The binder covered a surface of the UPF0311 protein SAMN05443637_111169, from Actinomycetes, made up of a short helix, neighbouring strands and their flanking loops. The binder, a 63-residue miniprotein, met it with its first and third helices.

Target: MTPATTTMASPAPLEGTDLEYLCAIEAHFGDVVTAPTPTGTRMLFPVTHGSVTGPRLAGRIVPGSIDWVTVGADGVGRIDVHALVETQDGARIELTATGRAVLGERTTAFLAGEEVLGRDAYLRISPLFQTSDARYAWLNEIVAVARCDLSPARIRYQVSRVR

Starting design: NREIRKYVLELLERMLDEEISYEEAVEEVEKSGFSPREKPKILYGAYIFDDVFKDALRRRRRR

Predicted complex (target, then binder):
Amino acid sequence: MTPATTTMASPAPLEGTDLEYLCAIEAHFGDVVTAPTPTGTRMLFPVTHGSVTGPRLAGRIVPGSIDWVTVGADGVGRIDVHALVETQDGARIELTATGRAVLGERTTAFLAGEEVLGRDAYLRISPLFQTSDARYAWLNEIVAVARCDLSPARIRYQVSRVR
Amino acid sequence: NREIRKYVLELLERMLDEEISYEEAVEEVEKSGFSPREKPKILYGAYIFDDVFKDALRRRRRR
């Protein structure tokens, strides 16, 4: 029996991910709180203030927003952001994000208070937005990514939507 | 402040290199000339390093 010779043509590569700049976010942290958990040490970074700046989205980070980072035995920080944005025109937009912080050899510098740039370490998050405000309802339909610069005092990142 | 950041960086690297223990680092900070307002911030960095990061970083260096 001769097996059918089906040339398995390699599929054409998918087009690359197309990204569009959305906004810049800067959040400033208060005192870090730590707690042990079964999956590692949780570090809580309460946001004292922050800004969102962009052509279609501008406002501030409402106090009470918080970034959680859980660091496991492997040294990988697992980021979980829960924030509220108040736009300049009065809308309320929930911002959540998950991500990874892998500081590696930059860890001691970070703990000493230095900013670690996202080009020098793997610091990446995937923001999601949610709102009932009709002016911003288009945010409910997107996913986004960002590379972060991070210190114990603040995080800043440029959010790009996936087109 | 840059003076505190440099001190903390050097302290943490000595802890990472096993030149001093966490307990020895605490003693050094307590005996230092830093103010009562500055010392808790330095000690918190040492605590986080020892509790959260030290073992993971040592394992990465030994591989």

All structures and binding changes described here were computed, and none was measured. Each mutant was compared with the template, the best design up to that point.

## L12R/F53M

In the starting binder, Leu12 rested on Thr108 and Leu111 of the target helix, while Phe53 lay against the target's Met43, Val71, Thr107 and Leu111. Predicted affinity fell sharply, and no reliable complex emerged. A charge beside nonpolar surface, the loss of the ring, or both may have been responsible.

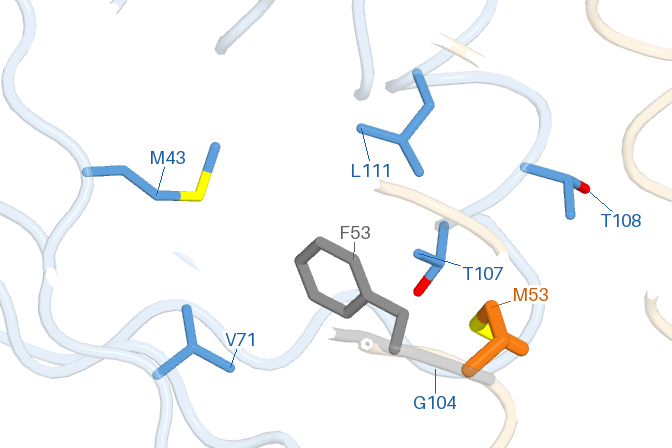
F53M, laid onto the template's pose near Met43, Val71 and Leu111, with the old side chain gray, the new orange and target residues blue. These views use one predicted model apiece and draw its polar contacts as dashes; the discussion ignores those that don't recur across predictions.

## F49I

The binder's Phe49 leaned on the target's Thr108 and Leu111. With isoleucine there, predicted affinity decreased. Only the Leu111 contact survived, suggesting that the shorter, branched side chain could not span the same surface.

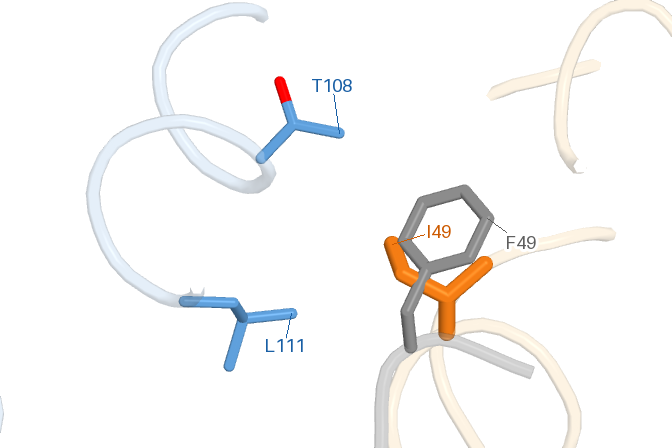
F49I beside target Thr108 and Leu111.

## R5E/F49W

Arg5 of the binder grazed the target's Ala112 and Gly113, and Phe49 covered Thr108 and Leu111. Together the replacements caused a large decrease in predicted affinity and left the pose uncertain. Glutamate may have been repelled by the target's nearby Glu114, though its effect could not be separated from tryptophan's.

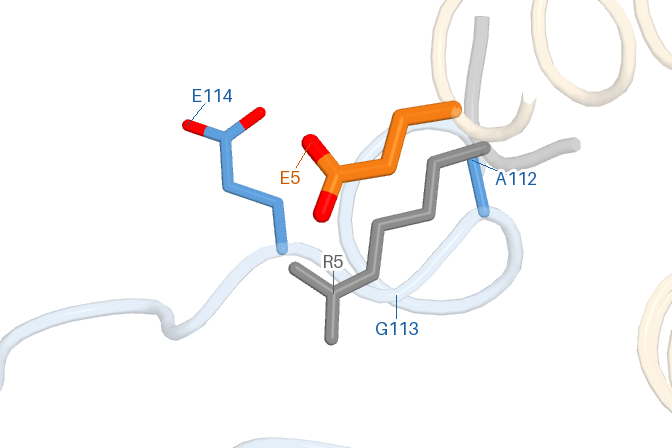
R5E near target Ala112, Gly113 and Glu114.

## E13Q

The binder's Glu13 lay against the target's Thr108 and hydrogen-bonded to it. Predicted affinity was essentially unchanged. Glutamine only brushed Thr108, so the hydrogen bond apparently contributed little.

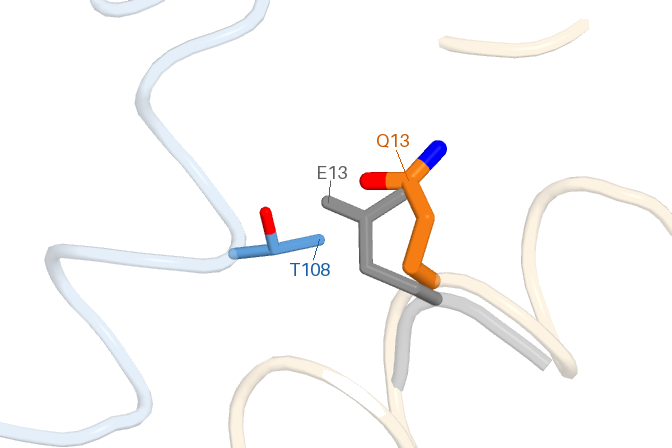
E13Q beside target Thr108.

## V8I/Y44W

Binder Val8 touched target Ala112, and Tyr44 hydrogen-bonded to the backbone of target Val32. This mutant matched the template in predicted affinity. Ile8 kept its partner, Trp44 settled against the target's Val32, Leu111 and Pro152, and binder Asp51 gained a hydrogen bond to Thr41. These gains may have been offset by losing the Val32 hydrogen bond and a salt bridge from binder Arg61 to Glu105.

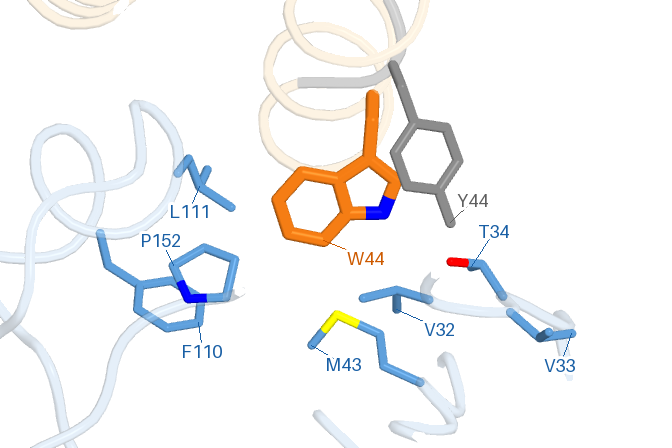
Y44W among target Val32, Leu111 and Pro152.

## F53Q/R59F

The binder's Phe53 sat among target Met43, Val71, Thr107 and Leu111, and Arg59 hydrogen-bonded to the target backbone at Ala73. Predicted affinity dropped steeply, with no dependable pose. Glutamine probably suited the largely nonpolar patch poorly, and phenylalanine's side chain could not supply arginine's hydrogen bond.

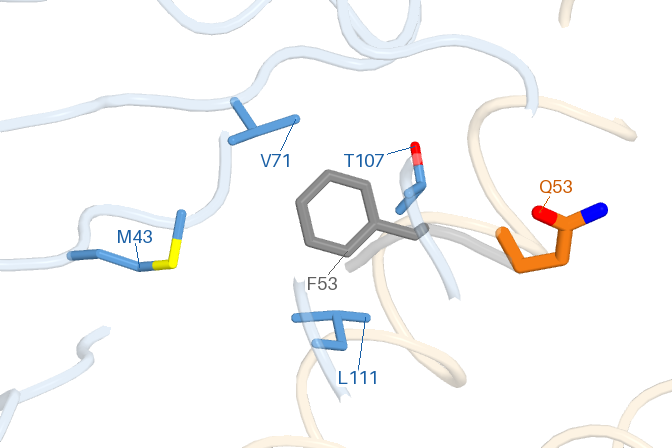
F53Q with target Met43, Val71, Thr107 and Leu111.

## G45A

Gly45, in the binder's third helix, made only glancing contact with target Leu111. Adding a methyl group increased predicted affinity, and this mutant became the template. Alanine also only skimmed Leu111, and the Arg61 salt bridge to target Glu105 disappeared, so contacts did not explain the gain. Alanine's greater preference for helices may have steadied the binder.

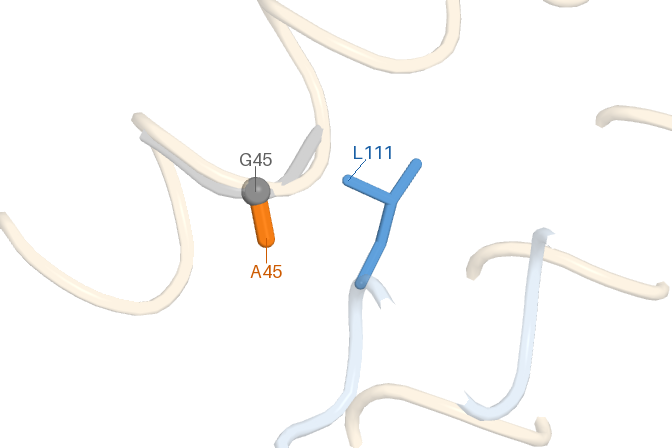
G45A beside target Leu111.

## V8T/L9H

On the binder's first helix, Val8 met target Ala112, and Leu9 met Thr108 and Ala109. Predicted affinity rose, and both replacements were carried forward. The packing persisted, His9 added a hydrogen bond to Thr108, and binder Arg5 came against target Glu114. Histidine plausibly suited threonine's mix of hydroxyl and methyl groups, although neither replacement was tested alone.

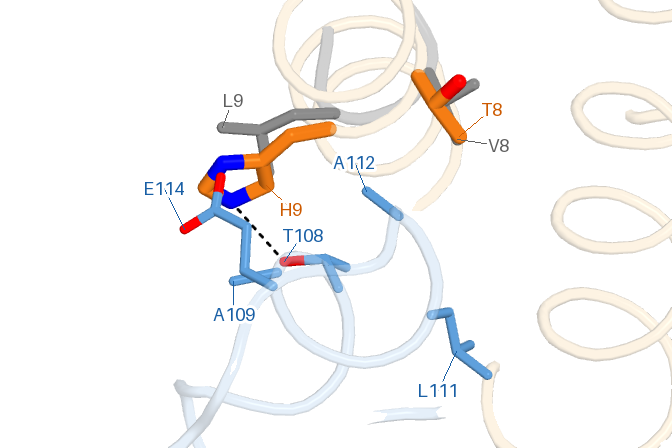
V8T/L9H along target Thr108, Ala109 and Ala112.

## Y44M

The hydrogen bond to the target's Val32 backbone came from binder Tyr44. Methionine made no appreciable difference to predicted affinity. It scarcely reached Val32, while binder Ala45 sat more snugly on Leu111. The bond seemed dispensable.

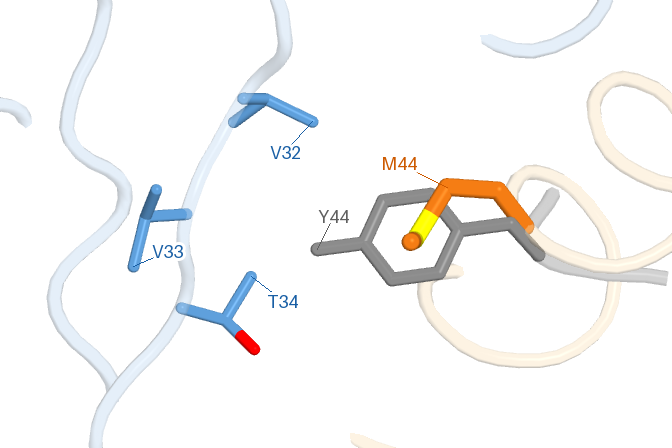
Y44M near target Val32 and Thr34.

## L12N/F49A

Leu12 and Phe49, from different binder helices, converged on target Thr108 and Leu111. A large loss of predicted affinity followed, and the binder could not be placed with confidence. Polar asparagine and small alanine together probably stripped Leu111 of much of its hydrophobic cover.

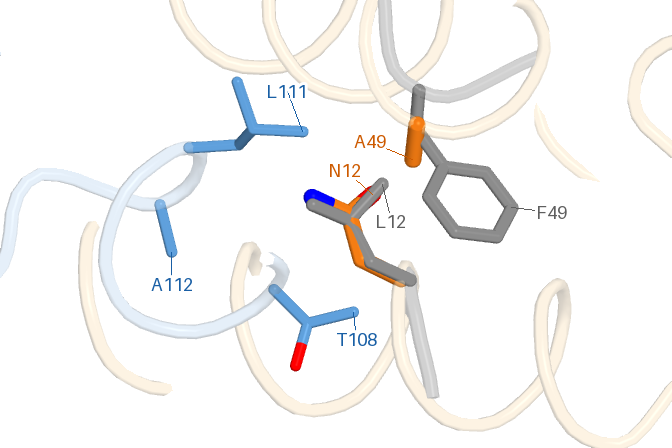
L12N/F49A, laid onto the template's pose, with target Thr108 and Leu111.

## F53T/R60I

Binder Phe53 bridged the target's strands and helix, whereas Arg60 just brushed target Val102. Predicted affinity decreased. Thr53 held Thr107 but lost Met43, Val71 and Leu111, and Ile60 only grazed Gly104 and Glu105. The lost packing at position 53 was the likelier cause.

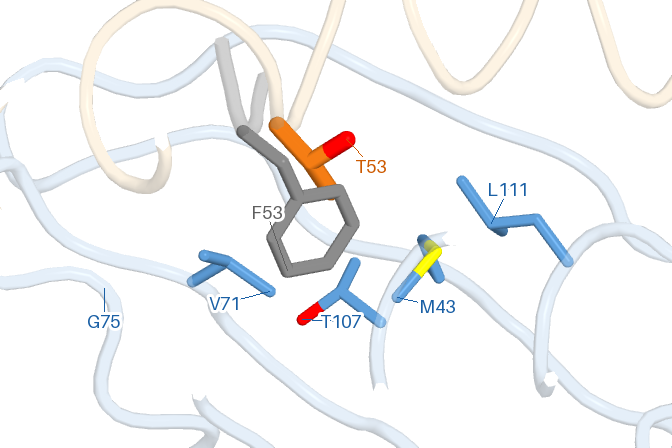
F53T with target Met43, Val71, Thr107 and Leu111.

## A45I/L57S

The binder's Ala45 lightly touched target Leu111, and Leu57 rested on Gly104 and Thr107. The mutant's predicted affinity was far lower and its pose unreliable. Isoleucine may have crowded a narrow space, while serine offered little of leucine's nonpolar surface.

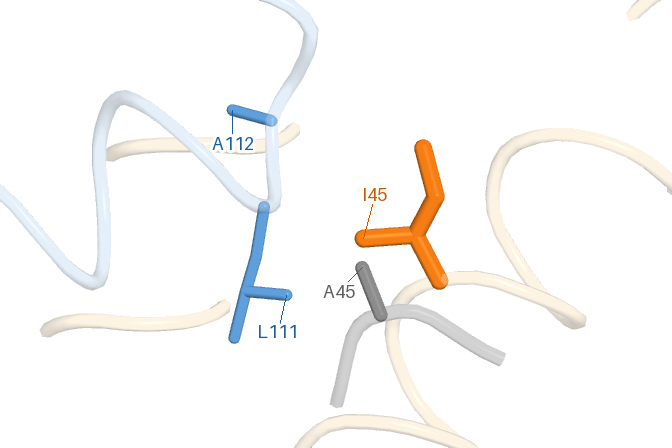
A45I near target Leu111 and Ala112.

## L16Y/F49W

Binder Leu16 lay at the fringe of target Thr108, and Phe49 covered Thr108 and Leu111. Predicted affinity held steady. Tyr16 rested on Thr108 and hydrogen-bonded to target Glu105, while Trp49 extended phenylalanine's contacts to Thr107. Tryptophan could thus be accommodated, which cast suspicion on R5E in the earlier pairing, although the template and partner replacement differed.

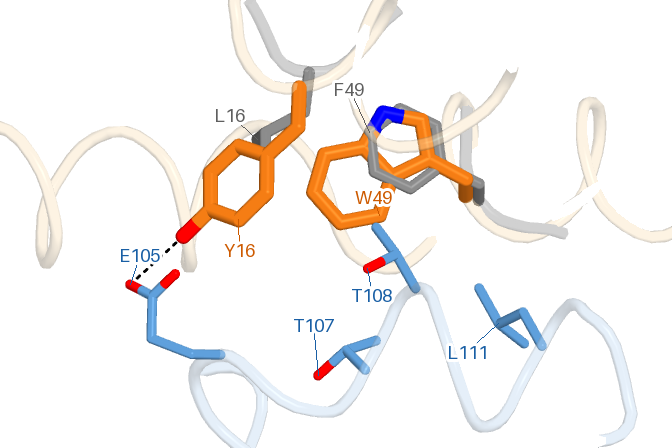
L16Y/F49W with target Glu105, Thr107, Thr108 and Leu111.

## E13S/R59P

The binder's Glu13 and Arg59 hydrogen-bonded to target Thr108 and the Ala73 backbone, respectively. Here predicted affinity decreased greatly. Ser13 hardly touched Thr108, and Pro59 had no lasting target contact. Since E13Q had shed the Thr108 bond without penalty, proline was the stronger suspect, as it removed the Ala73 bond and could distort the helix.

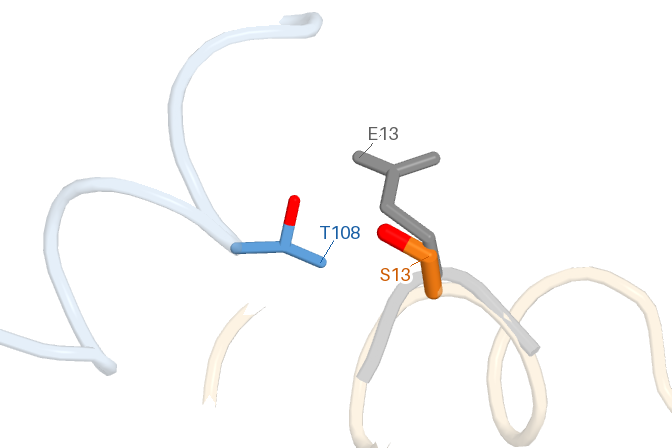
E13S beside target Thr108.

## L12M/Y44T

Binder Leu12 pressed on target Thr108 and Leu111, and Tyr44 bonded to the Val32 backbone. Little changed in predicted affinity. Met12 kept leucine's partners and added Ala112, while Thr44 made no consistent contact. A flexible hydrophobic side chain apparently served at position 12, where the mutants with arginine or asparagine had fared badly.

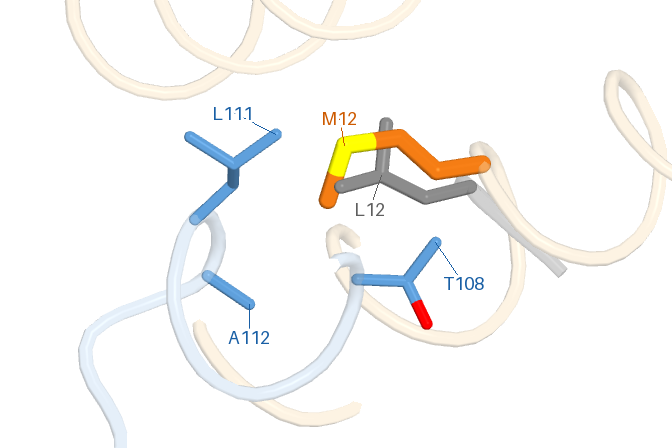
L12M against target Thr108, Leu111 and Ala112.

## H9Q/L57S

His9 of the binder touched target Ala109 and hydrogen-bonded to Thr108, and Leu57 lay on Gly104 and Thr107. The pair lowered predicted affinity. Gln9 kept the packing without the hydrogen bond, and Ser57 only skimmed Thr107, so either loss could have mattered. The milder decline than with A45I/L57S hinted that Ile45 had carried its own cost.

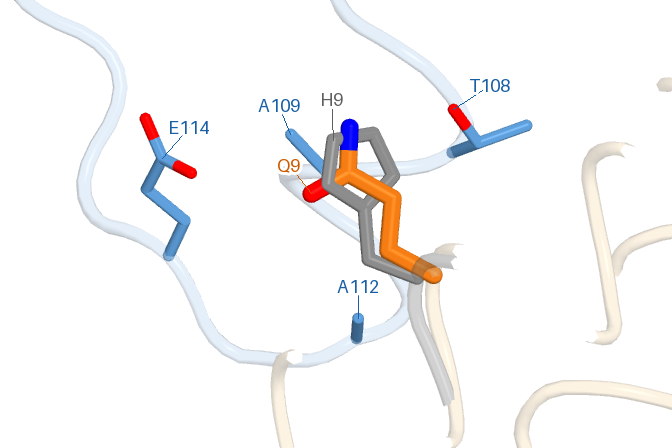
H9Q near target Thr108 and Ala109.

## I4R/Y44K

The binder's Ile4 had no persistent target contact, while Tyr44 bonded to the target's Val32 backbone. Predicted affinity increased, and the mutant became the template. Arg4 likewise stayed clear of the target and Lys44 kept the backbone bond, so direct contacts offered no explanation. Added positive charge may have complemented acidic target residues such as Asp31, but the two effects were not separated.

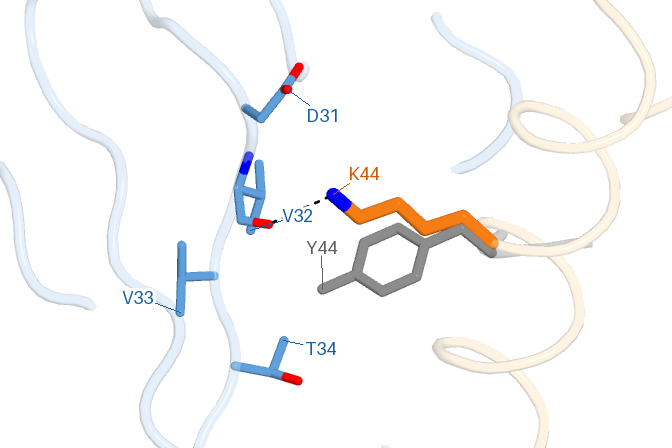
Y44K near target Asp31 and Val32.

## I48S/F49H

Binder Ile48 lay on target Thr34 and Leu111, and Phe49 on Thr108 and Leu111. Predicted affinity decreased steeply, and no convincing complex was obtained. Making both neighbours polar probably left Leu111 without adequate hydrophobic partners.

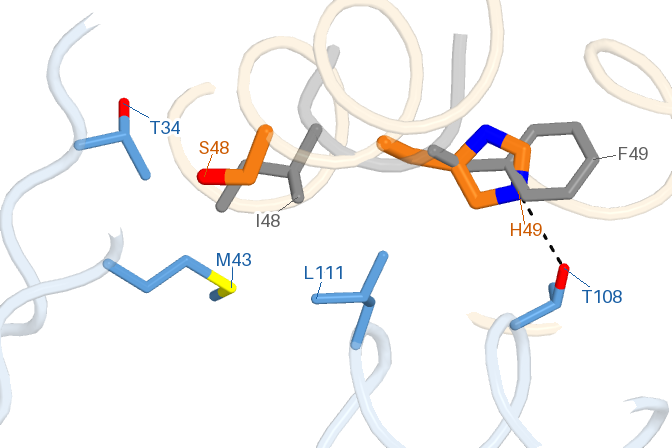
I48S/F49H with target Thr34, Thr108 and Leu111.

## What the target wants

The best design overall carried I4R/V8T/L9H/Y44K/G45A. Its interface was confidently modelled, and its predicted affinity was far above that of the start.

Final design: NRERRKYTHELLERMLDEEISYEEAVEEVEKSGFSPREKPKILKAAYIFDDVFKDALRRRRRR

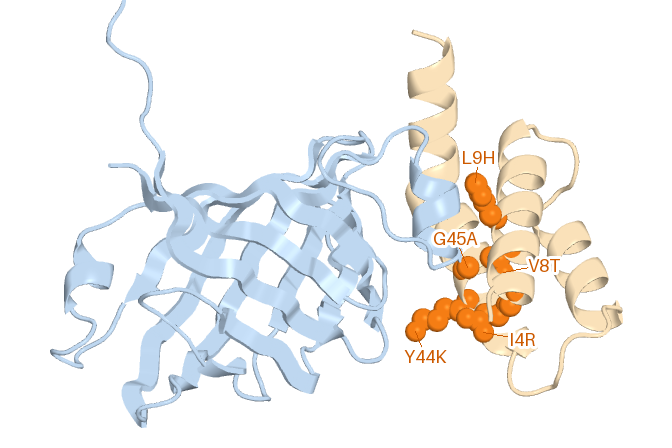
The final complex, target pale blue and binder pale orange, with side chains that differ from the start as orange spheres.

The predictions favored a hydrophobic cluster around the target's Leu111: leucine or methionine at binder position 12, isoleucine at 48, a large aromatic ring at 49, and phenylalanine at 53 reaching across to Met43 and Val71. The binder's Val52, never varied, extended this surface to target Thr41 and Val71, and Leu57 covered Thr107.

Around the cluster, the predictions favored alanine at binder position 45, histidine at 9 bonding to target Thr108 (introduced with Thr8), and arginine at 59 bonding to the Ala73 backbone. Position 44 was permissive, with lysine favored in company with Arg4, and position 13 accepted glutamine.

The predictions disfavored small or polar side chains in the cluster and, less certainly because the replacements came in pairs, bulk at 45, serine at 57, proline at 59 and negative charge at 5.